# A nanobody against a Rhizobium mRNA interferase toxin

The target is the motility quorum-sensing regulator/GCU-specific mRNA interferase toxin from a Rhizobium species.

Target sequence: MEKQRPTYDLEAIKLALGSVGTLAMTTSALRDALALGFDRGGIVETIAGMDRRMFYKSMTTFADHRVWQDVYHVPARGMVLYVKFQADVVTEFTVMAFKEK

Starting nanobody, numbered sequentially along the chain: QVQLQESGGGLVQPGGSLRLSCAASGSISSINLMGWYRQAPGKQREPVAISSSRGRTYYAEPVKGRFTISRDNAQNKVYLQMNSLKPEDTAVYYCWLLDKLRPEQSWGQGTQVTVSS

Backbone model:
């Protein structure tokens, strides 16, 4: 399923992922970010600069249609990034993707 | 459906303290975020403090060291202890809940906090 409004409040995401020590990402999202030249500090800085106008869509996962992921298109460092967030049971929010669009 | 009821707002002098309380009722999963947002006149609503049901807390930079969030998971209550209050803390404070297993946000009606001489 897809919708054109965020499932999660972006400002809550930015608060929860606001430091290197609180940043939560999947292994693949971190690997992709590092390959683009973003260290963990650069990832946090990129998230801190996001705003609502960058929102693209919210969608459910194929495995569980109750799990929603919010997708943003984020201008950074001369490229446009595909950044995806999900609420998680263990962490408050997790970066599920951080890659070139 | 979740209902949120705030209390504890008011008028206080700079340097004073207030304690906000919020009670959540209705169908709430055991895995959730509760917290406080604020909205000053002419500004966007912003998070102030968030507490997870698993014990993590997050604070906005302007309030770190002055505000303390706490929660009572058994009663689904969250509290905000606000110390060393400043005029820039003047805002309507809203209780907020995100149910993480059925992702849905809920908002209280807000309680006014005014910090002035």

All structures and outcomes here are computed predictions, and none has been confirmed by experiment.

## Step 1: R56->N, Y58->F, K100->R

These substitutions are disfavored by the calculation relative to the starting design. In that design, binder Y58 in CDR2 lies against target L15, A16 and E92 and hydrogen-bonds to E92, a bond phenylalanine cannot make. K100 in CDR3 bonds to the backbone of target D88, while R56 only grazes the target. The variant cannot be placed reliably, so its contacts are unknown.

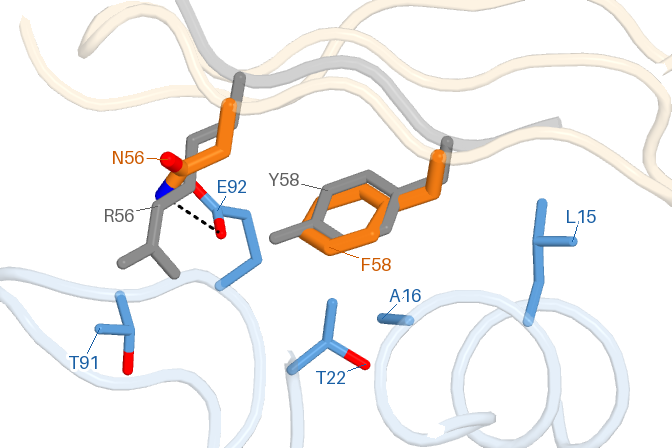
Y58->F and R56->N near target L15, A16 and E92, with old side chains gray, new ones orange and target residues blue. Only one of the repeated predictions is pictured each time, with dashes for its possible hydrogen bonds; the text goes by what most predictions agree on, which may be fewer bonds.

## Step 2: I31->L, Y59->K, Q105->A

The modelled interface deteriorates. Binder I31 and Y59 only brush target V89 and L15, respectively, whereas Q105 rests against target D9. Shortening it to alanine may remove useful contact, but the variant's position is too uncertain to tell.

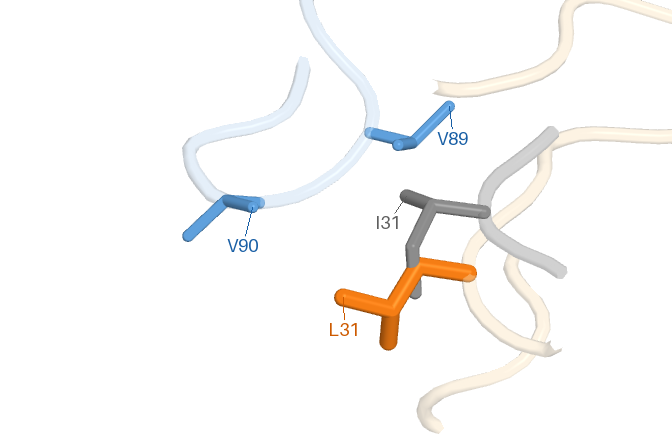
I31->L beside target V89 and V90.

## Step 3: L33->I, Y58->M

Predicted affinity decreases sharply, and no dependable complex emerges. Binder L33 in CDR1 sits against target E92 and F93. Isoleucine is equally hydrophobic but branches closer to the backbone, which may spoil that fit. Methionine at 58 gives up both the flat ring and the hydroxyl that bonds to E92.

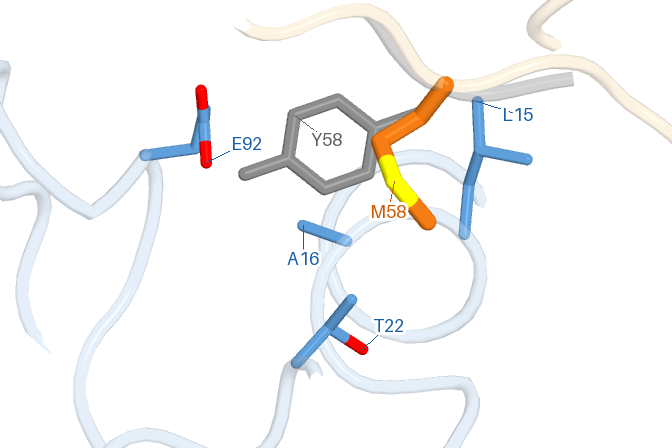
Y58->M with target L15, A16, T22 and E92.

## Step 4: R56->G, K100->Y

The calculation is essentially indifferent to this pair, and the starting design stays. Binder Y100 spreads across target A87, D88, V89 and E92, trading lysine's bond to the D88 backbone for bonds to E92's side chain and backbone. Binder R54 gains a bond to the V89 backbone, and position 56 remains marginal. Extra contacts do not guarantee a better prediction.

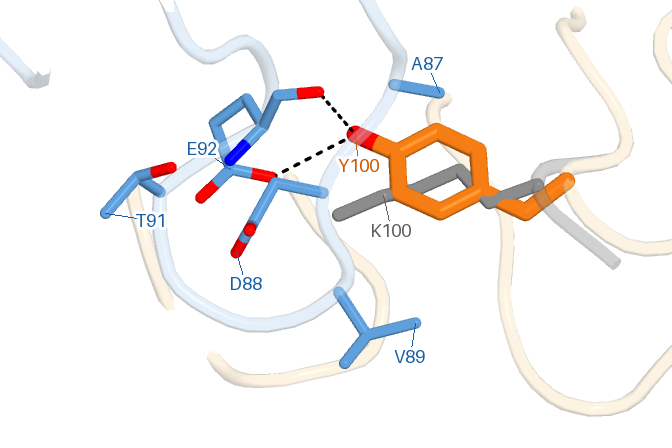
K100->Y among target A87, D88, V89 and E92.

## Step 5: I31->E, R102->Y

The modelled interface improves greatly, making this the best design so far. Binder E31 settles against target V89, which isoleucine only grazed, perhaps using the nonpolar stem of its side chain. In CDR3, R102 had no stable partner, whereas Y102 lies against target R66, where an aromatic ring plausibly fits better than another positive charge. Binder K100 also gains packing against D88. Both substitutions carry forward, with their separate contributions unknown.

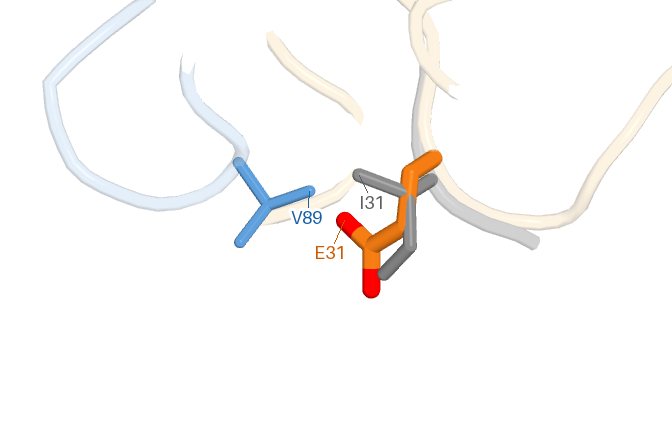
I31->E next to target V89.

## Step 6: R54->Q, P103->R

This pair is computed to be highly unfavorable. In the best design so far, binder R54 leans on target V89, and P103 on target Y8 and W68. Proline offers those aromatic residues a compact ring and stiffens CDR3, and a flexible arginine does neither. That explanation is tentative, since the variant has no trustworthy placement.

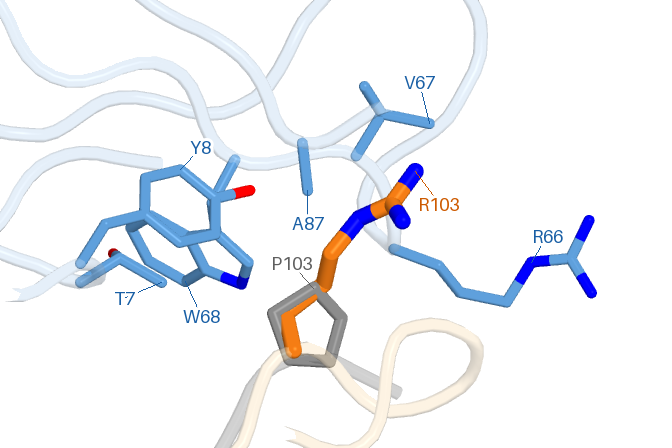
P103->R near target T7, Y8, R66 and W68.

## Step 7: R56->Y, Y58->H, P103->V

Predicted affinity decreases steeply, with no reliable binding geometry. Binder R56 forms a salt bridge with target E92 in the best design so far, which neutral tyrosine cannot preserve. Histidine at 58 is shorter and more polar than the tyrosine covering target L15 and A16, and valine at 103 removes proline's backbone constraint.

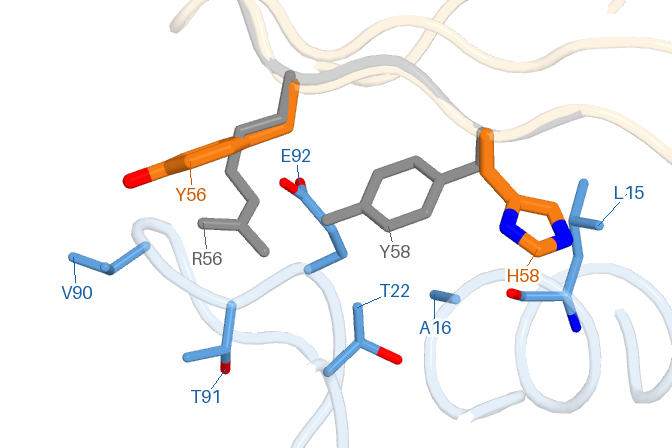
Y58->H and R56->Y near target L15, A16 and E92, with the variant laid onto the earlier design's pose.

## Step 8: Y59->W, L98->I

The calculation strongly disfavors these substitutions and cannot settle on a complex. Binder L98 in CDR3 touches target Y8 and F93, so moving its branch point could disturb a close hydrophobic fit. Y59 has little contact with target L15, though a bulkier tryptophan could affect the nanobody itself.

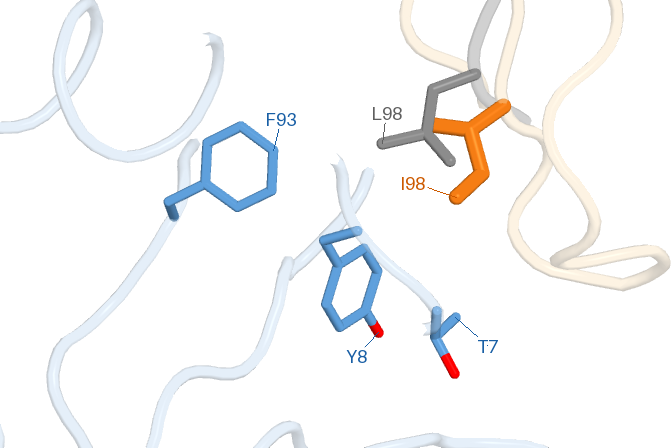
L98->I with target T7, Y8 and F93.

## Step 9: L33->H, Y59->W

Here the modelled interface deteriorates badly. Binder H33 keeps leucine's contact with target E92 but loses F93, and Y102 loses target R66. W59 only skims L15, as tyrosine did. The contacts suggest that a polar ring is a poor replacement for leucine beside F93, although tryptophan may contribute too.

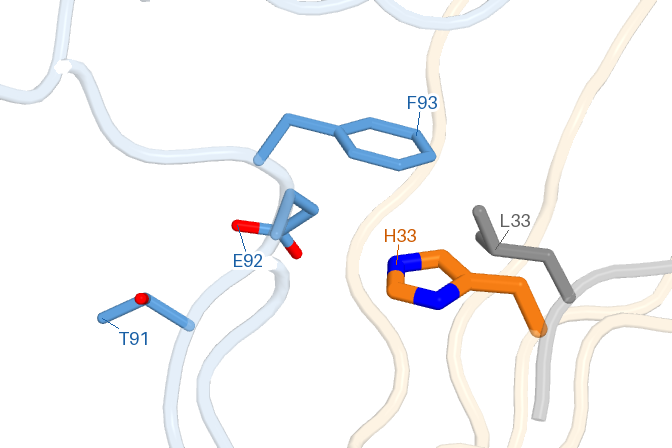
L33->H beside target T91, E92 and F93.

## Step 10: I50->N, R54->Y, P103->K

The combination is computed to be very unfavorable, and its binding position is unresolved. Binder I50 in CDR2 covers A12 and L15 on a target helix, nonpolar side chains that offer asparagine no hydrogen-bond partner. The substitutions also replace R54 beside target V89 and the proline against Y8 and W68.

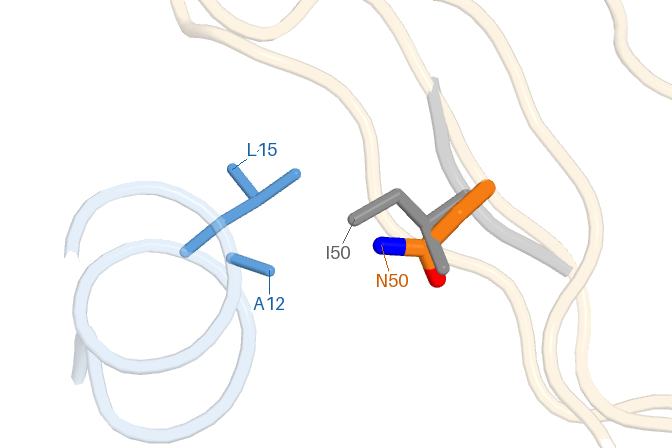
I50->N near target A12 and L15, with the variant laid onto the earlier design's pose.

## Step 11: R56->K, K100->L, Y102->R

Predicted affinity increases, and this becomes the best design so far. Binder K56 retains the salt bridge to target E92, lies against that residue and adds a hydrogen bond to the V90 backbone. Binder S52 also picks up contact with E92.

L100 trades lysine's backbone bonds to target D88 and V89, and its E92 salt bridge, for hydrophobic contact with V89. The restored R102 only brushes target R66, so tyrosine is not essential there. One reading is that a well-placed lysine satisfies E92 while leucine better suits V89. All three substitutions carry forward.

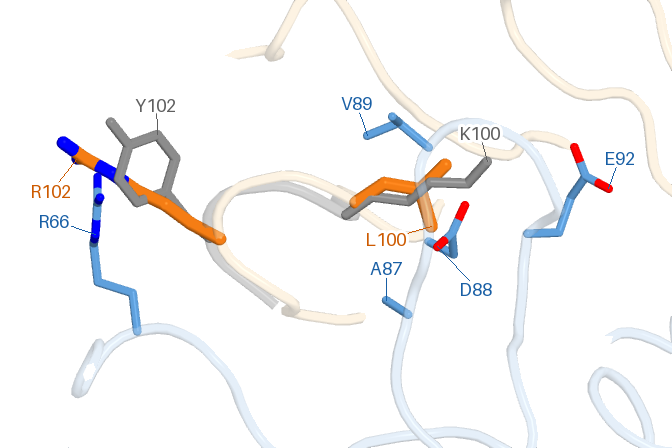
K100->L and Y102->R with target R66, D88, V89 and E92.

## Step 12: S52->Y, Y58->R

These substitutions are heavily disfavored by the calculation. Binder Y52 reaches target V89 as well as E92, and R58 forms a salt bridge with E92 but loses A16. Elsewhere, binder L33 loses E92, L98 loses F93, and P103 shifts from Y8 to T7 and W68. The new side chains appear to gain local contacts at the expense of the wider fit.

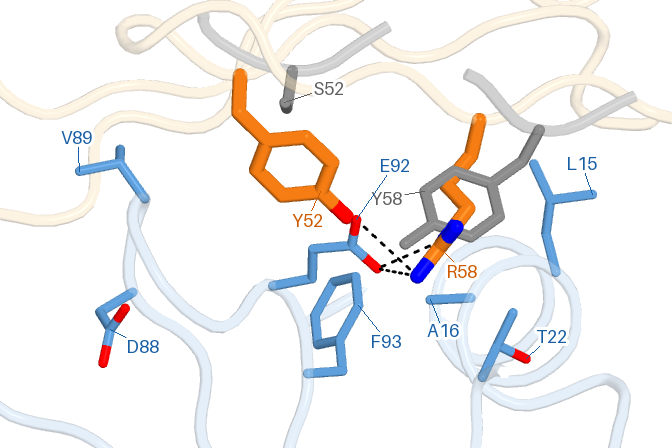
Y58->R and S52->Y among target L15, T22, V89 and E92.

## Step 13: L33->G, I50->Y, L101->K

A large decrease in predicted affinity follows, without a credible docked structure. Glycine removes the binder side chain touching target E92 and F93, while tyrosine may be too large for I50's place against A12 and L15. L101 only grazes target V89, so its contacts say little about lysine.

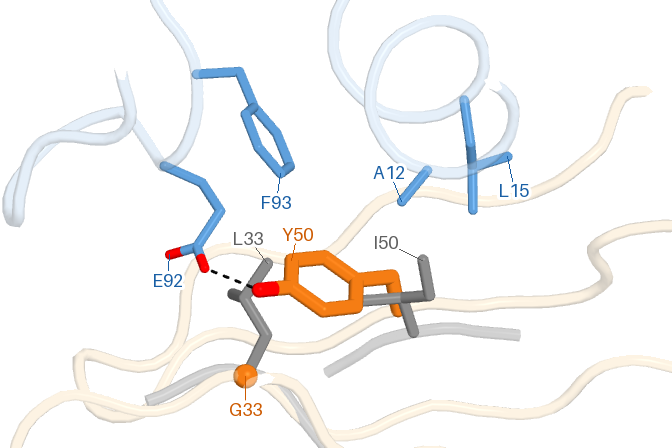
I50->Y and L33->G near target A12, L15, E92 and F93.

## Step 14: L33->N, Y58->F, R102->K

The modelled interface deteriorates severely and no longer has a well-defined arrangement. Asparagine puts a polar group where binder L33 meets target F93, and F58 again lacks the hydroxyl for E92. Lysine preserves the charge at 102, which has little contact with target R66, making the other two substitutions the likelier causes.

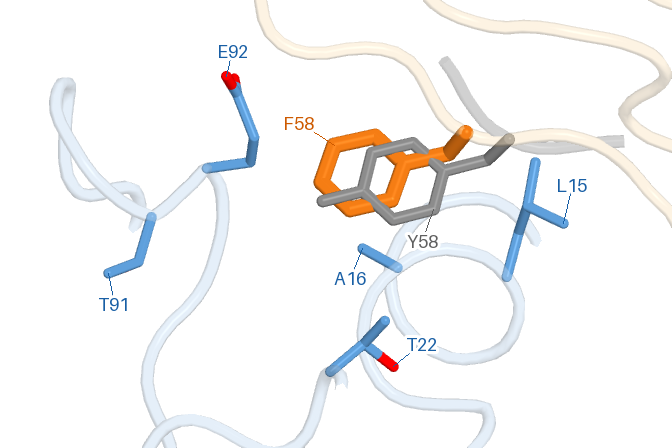
Y58->F with target L15, A16, T22 and E92.

## Step 15: S52->D, L100->A, P103->Y

The calculation finds this set very unfavorable and yields no convincing placement. Aspartate at binder position 52 would bring a negative charge next to target E92. Alanine offers target V89 less surface than leucine does, and tyrosine replaces the compact proline against Y8. Any of these could matter.

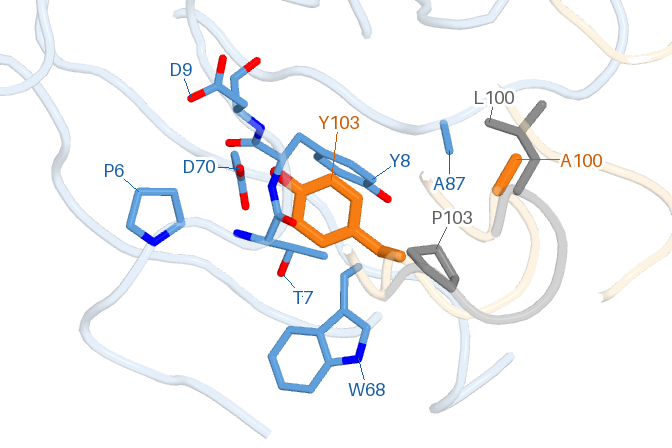
P103->Y and L100->A near target Y8, W68 and A87, with the variant laid onto the earlier design's pose.

## Step 16: S52->T, L100->R

Predicted affinity decreases substantially. Binder R100 keeps contact with target V89 and reaches D64 for a salt bridge, and P103 gains W68. However, T52 only skims the target stretch from V89 to E92, K56 loses its V90 bond, and both L33's contact and Y58's bond with E92 disappear. The new salt bridge apparently cannot offset that disruption.

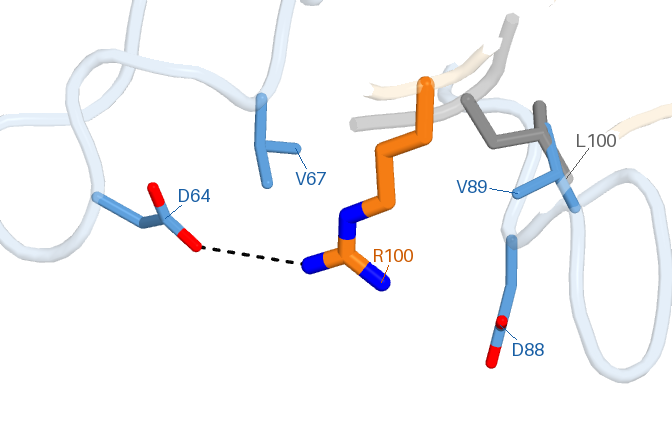
L100->R with target D64, D88 and V89, with the old binder laid onto the new pose.

## Step 17: E31->D, K56->R, L100->K

This trio is strongly disfavored by the calculation. The shorter binder D31 hardly reaches target V89. R56 keeps the V90 backbone bond but loses E92, as does S52. K100 bridges to E92 and bonds to the backbones of target D88 and T91, but gives up V89. Since R56 and K100 were both present in step 5, the loss may partly reflect reduced reach at position 31.

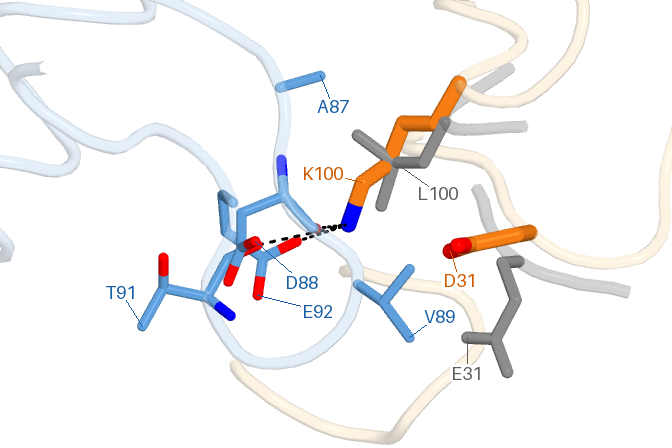
L100->K and E31->D near target D88, V89, T91 and E92.

## Step 18: L33->I, Y58->L, L100->G

The modelled interface deteriorates markedly, leaving the binder's position uncertain. Leucine at 58 cannot hydrogen-bond to target E92, glycine at 100 has no side chain for V89, and isoleucine again reshapes the residue beside F93.

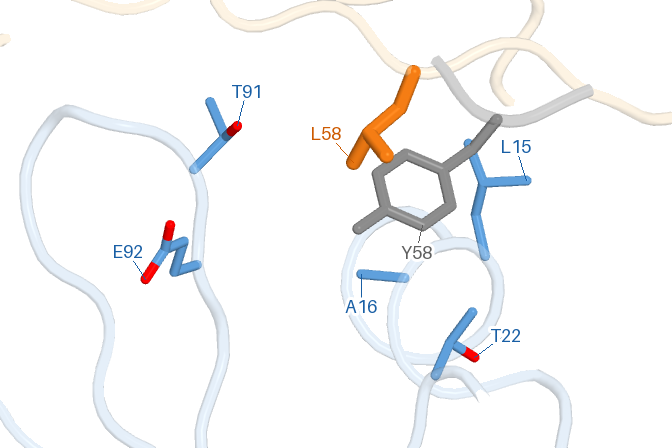
Y58->L beside target L15, A16, T22 and E92.

## Step 19: S52->R, R102->K

This pair is computed to be far less favorable, with no reliable complex. Arginine could complement target E92 in charge, but it is much larger than binder S52, and L33, K56 and Y58 already surround that glutamate. Crowding seems a likelier explanation than the conservative change at 102.

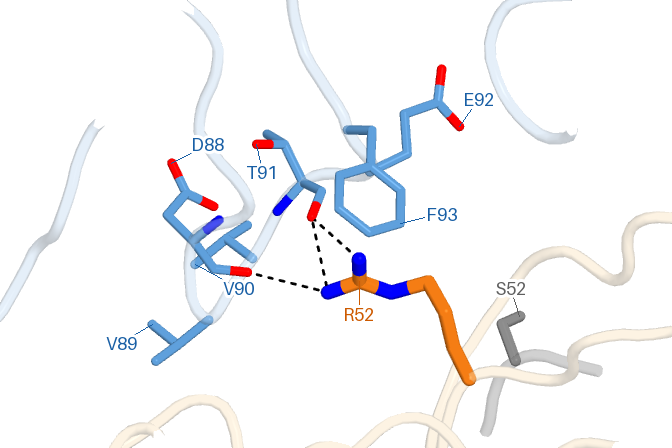
S52->R near target V89, V90, E92 and F93.

## The final design

The overall best design comes from step 11 and differs from the start by I31->E, R56->K and K100->L. Its modelled interface is greatly improved and confidently predicted.

Final sequence: QVQLQESGGGLVQPGGSLRLSCAASGSISSENLMGWYRQAPGKQREPVAISSSRGKTYYAEPVKGRFTISRDNAQNKVYLQMNSLKPEDTAVYYCWLLDLLRPEQSWGQGTQVTVSS

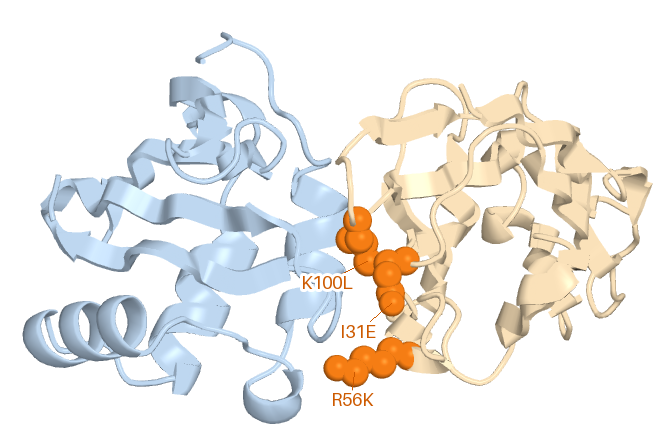
The whole final complex, with the target pale blue, the binder pale orange and side chains that differ from the start as orange spheres.

## What this target wants from a binder

The predictions favor a close fit around target E92: a positive side chain at binder position 56, a hydrogen-bonding tyrosine at 58 and a small serine at 52. Nearby, target V89 is covered by binder E31, R54 and L100, all long enough to offer nonpolar surface.

They also favor keeping the hydrophobic contacts. Binder L33 and L98 meet target F93, L98 and P103 meet Y8, and P47, I50, Y58 and W96 cover the helix bearing A12 and L15. In the framework, Y37 and Q44 hydrogen-bond to target D9 and R52, although neither was varied.

The predictions argue against enlarging binder S52, replacing L33, I50, Y58 or P103, and adding salt bridges at the cost of existing packing. Every step changed several residues together, so these preferences are inferences from combinations.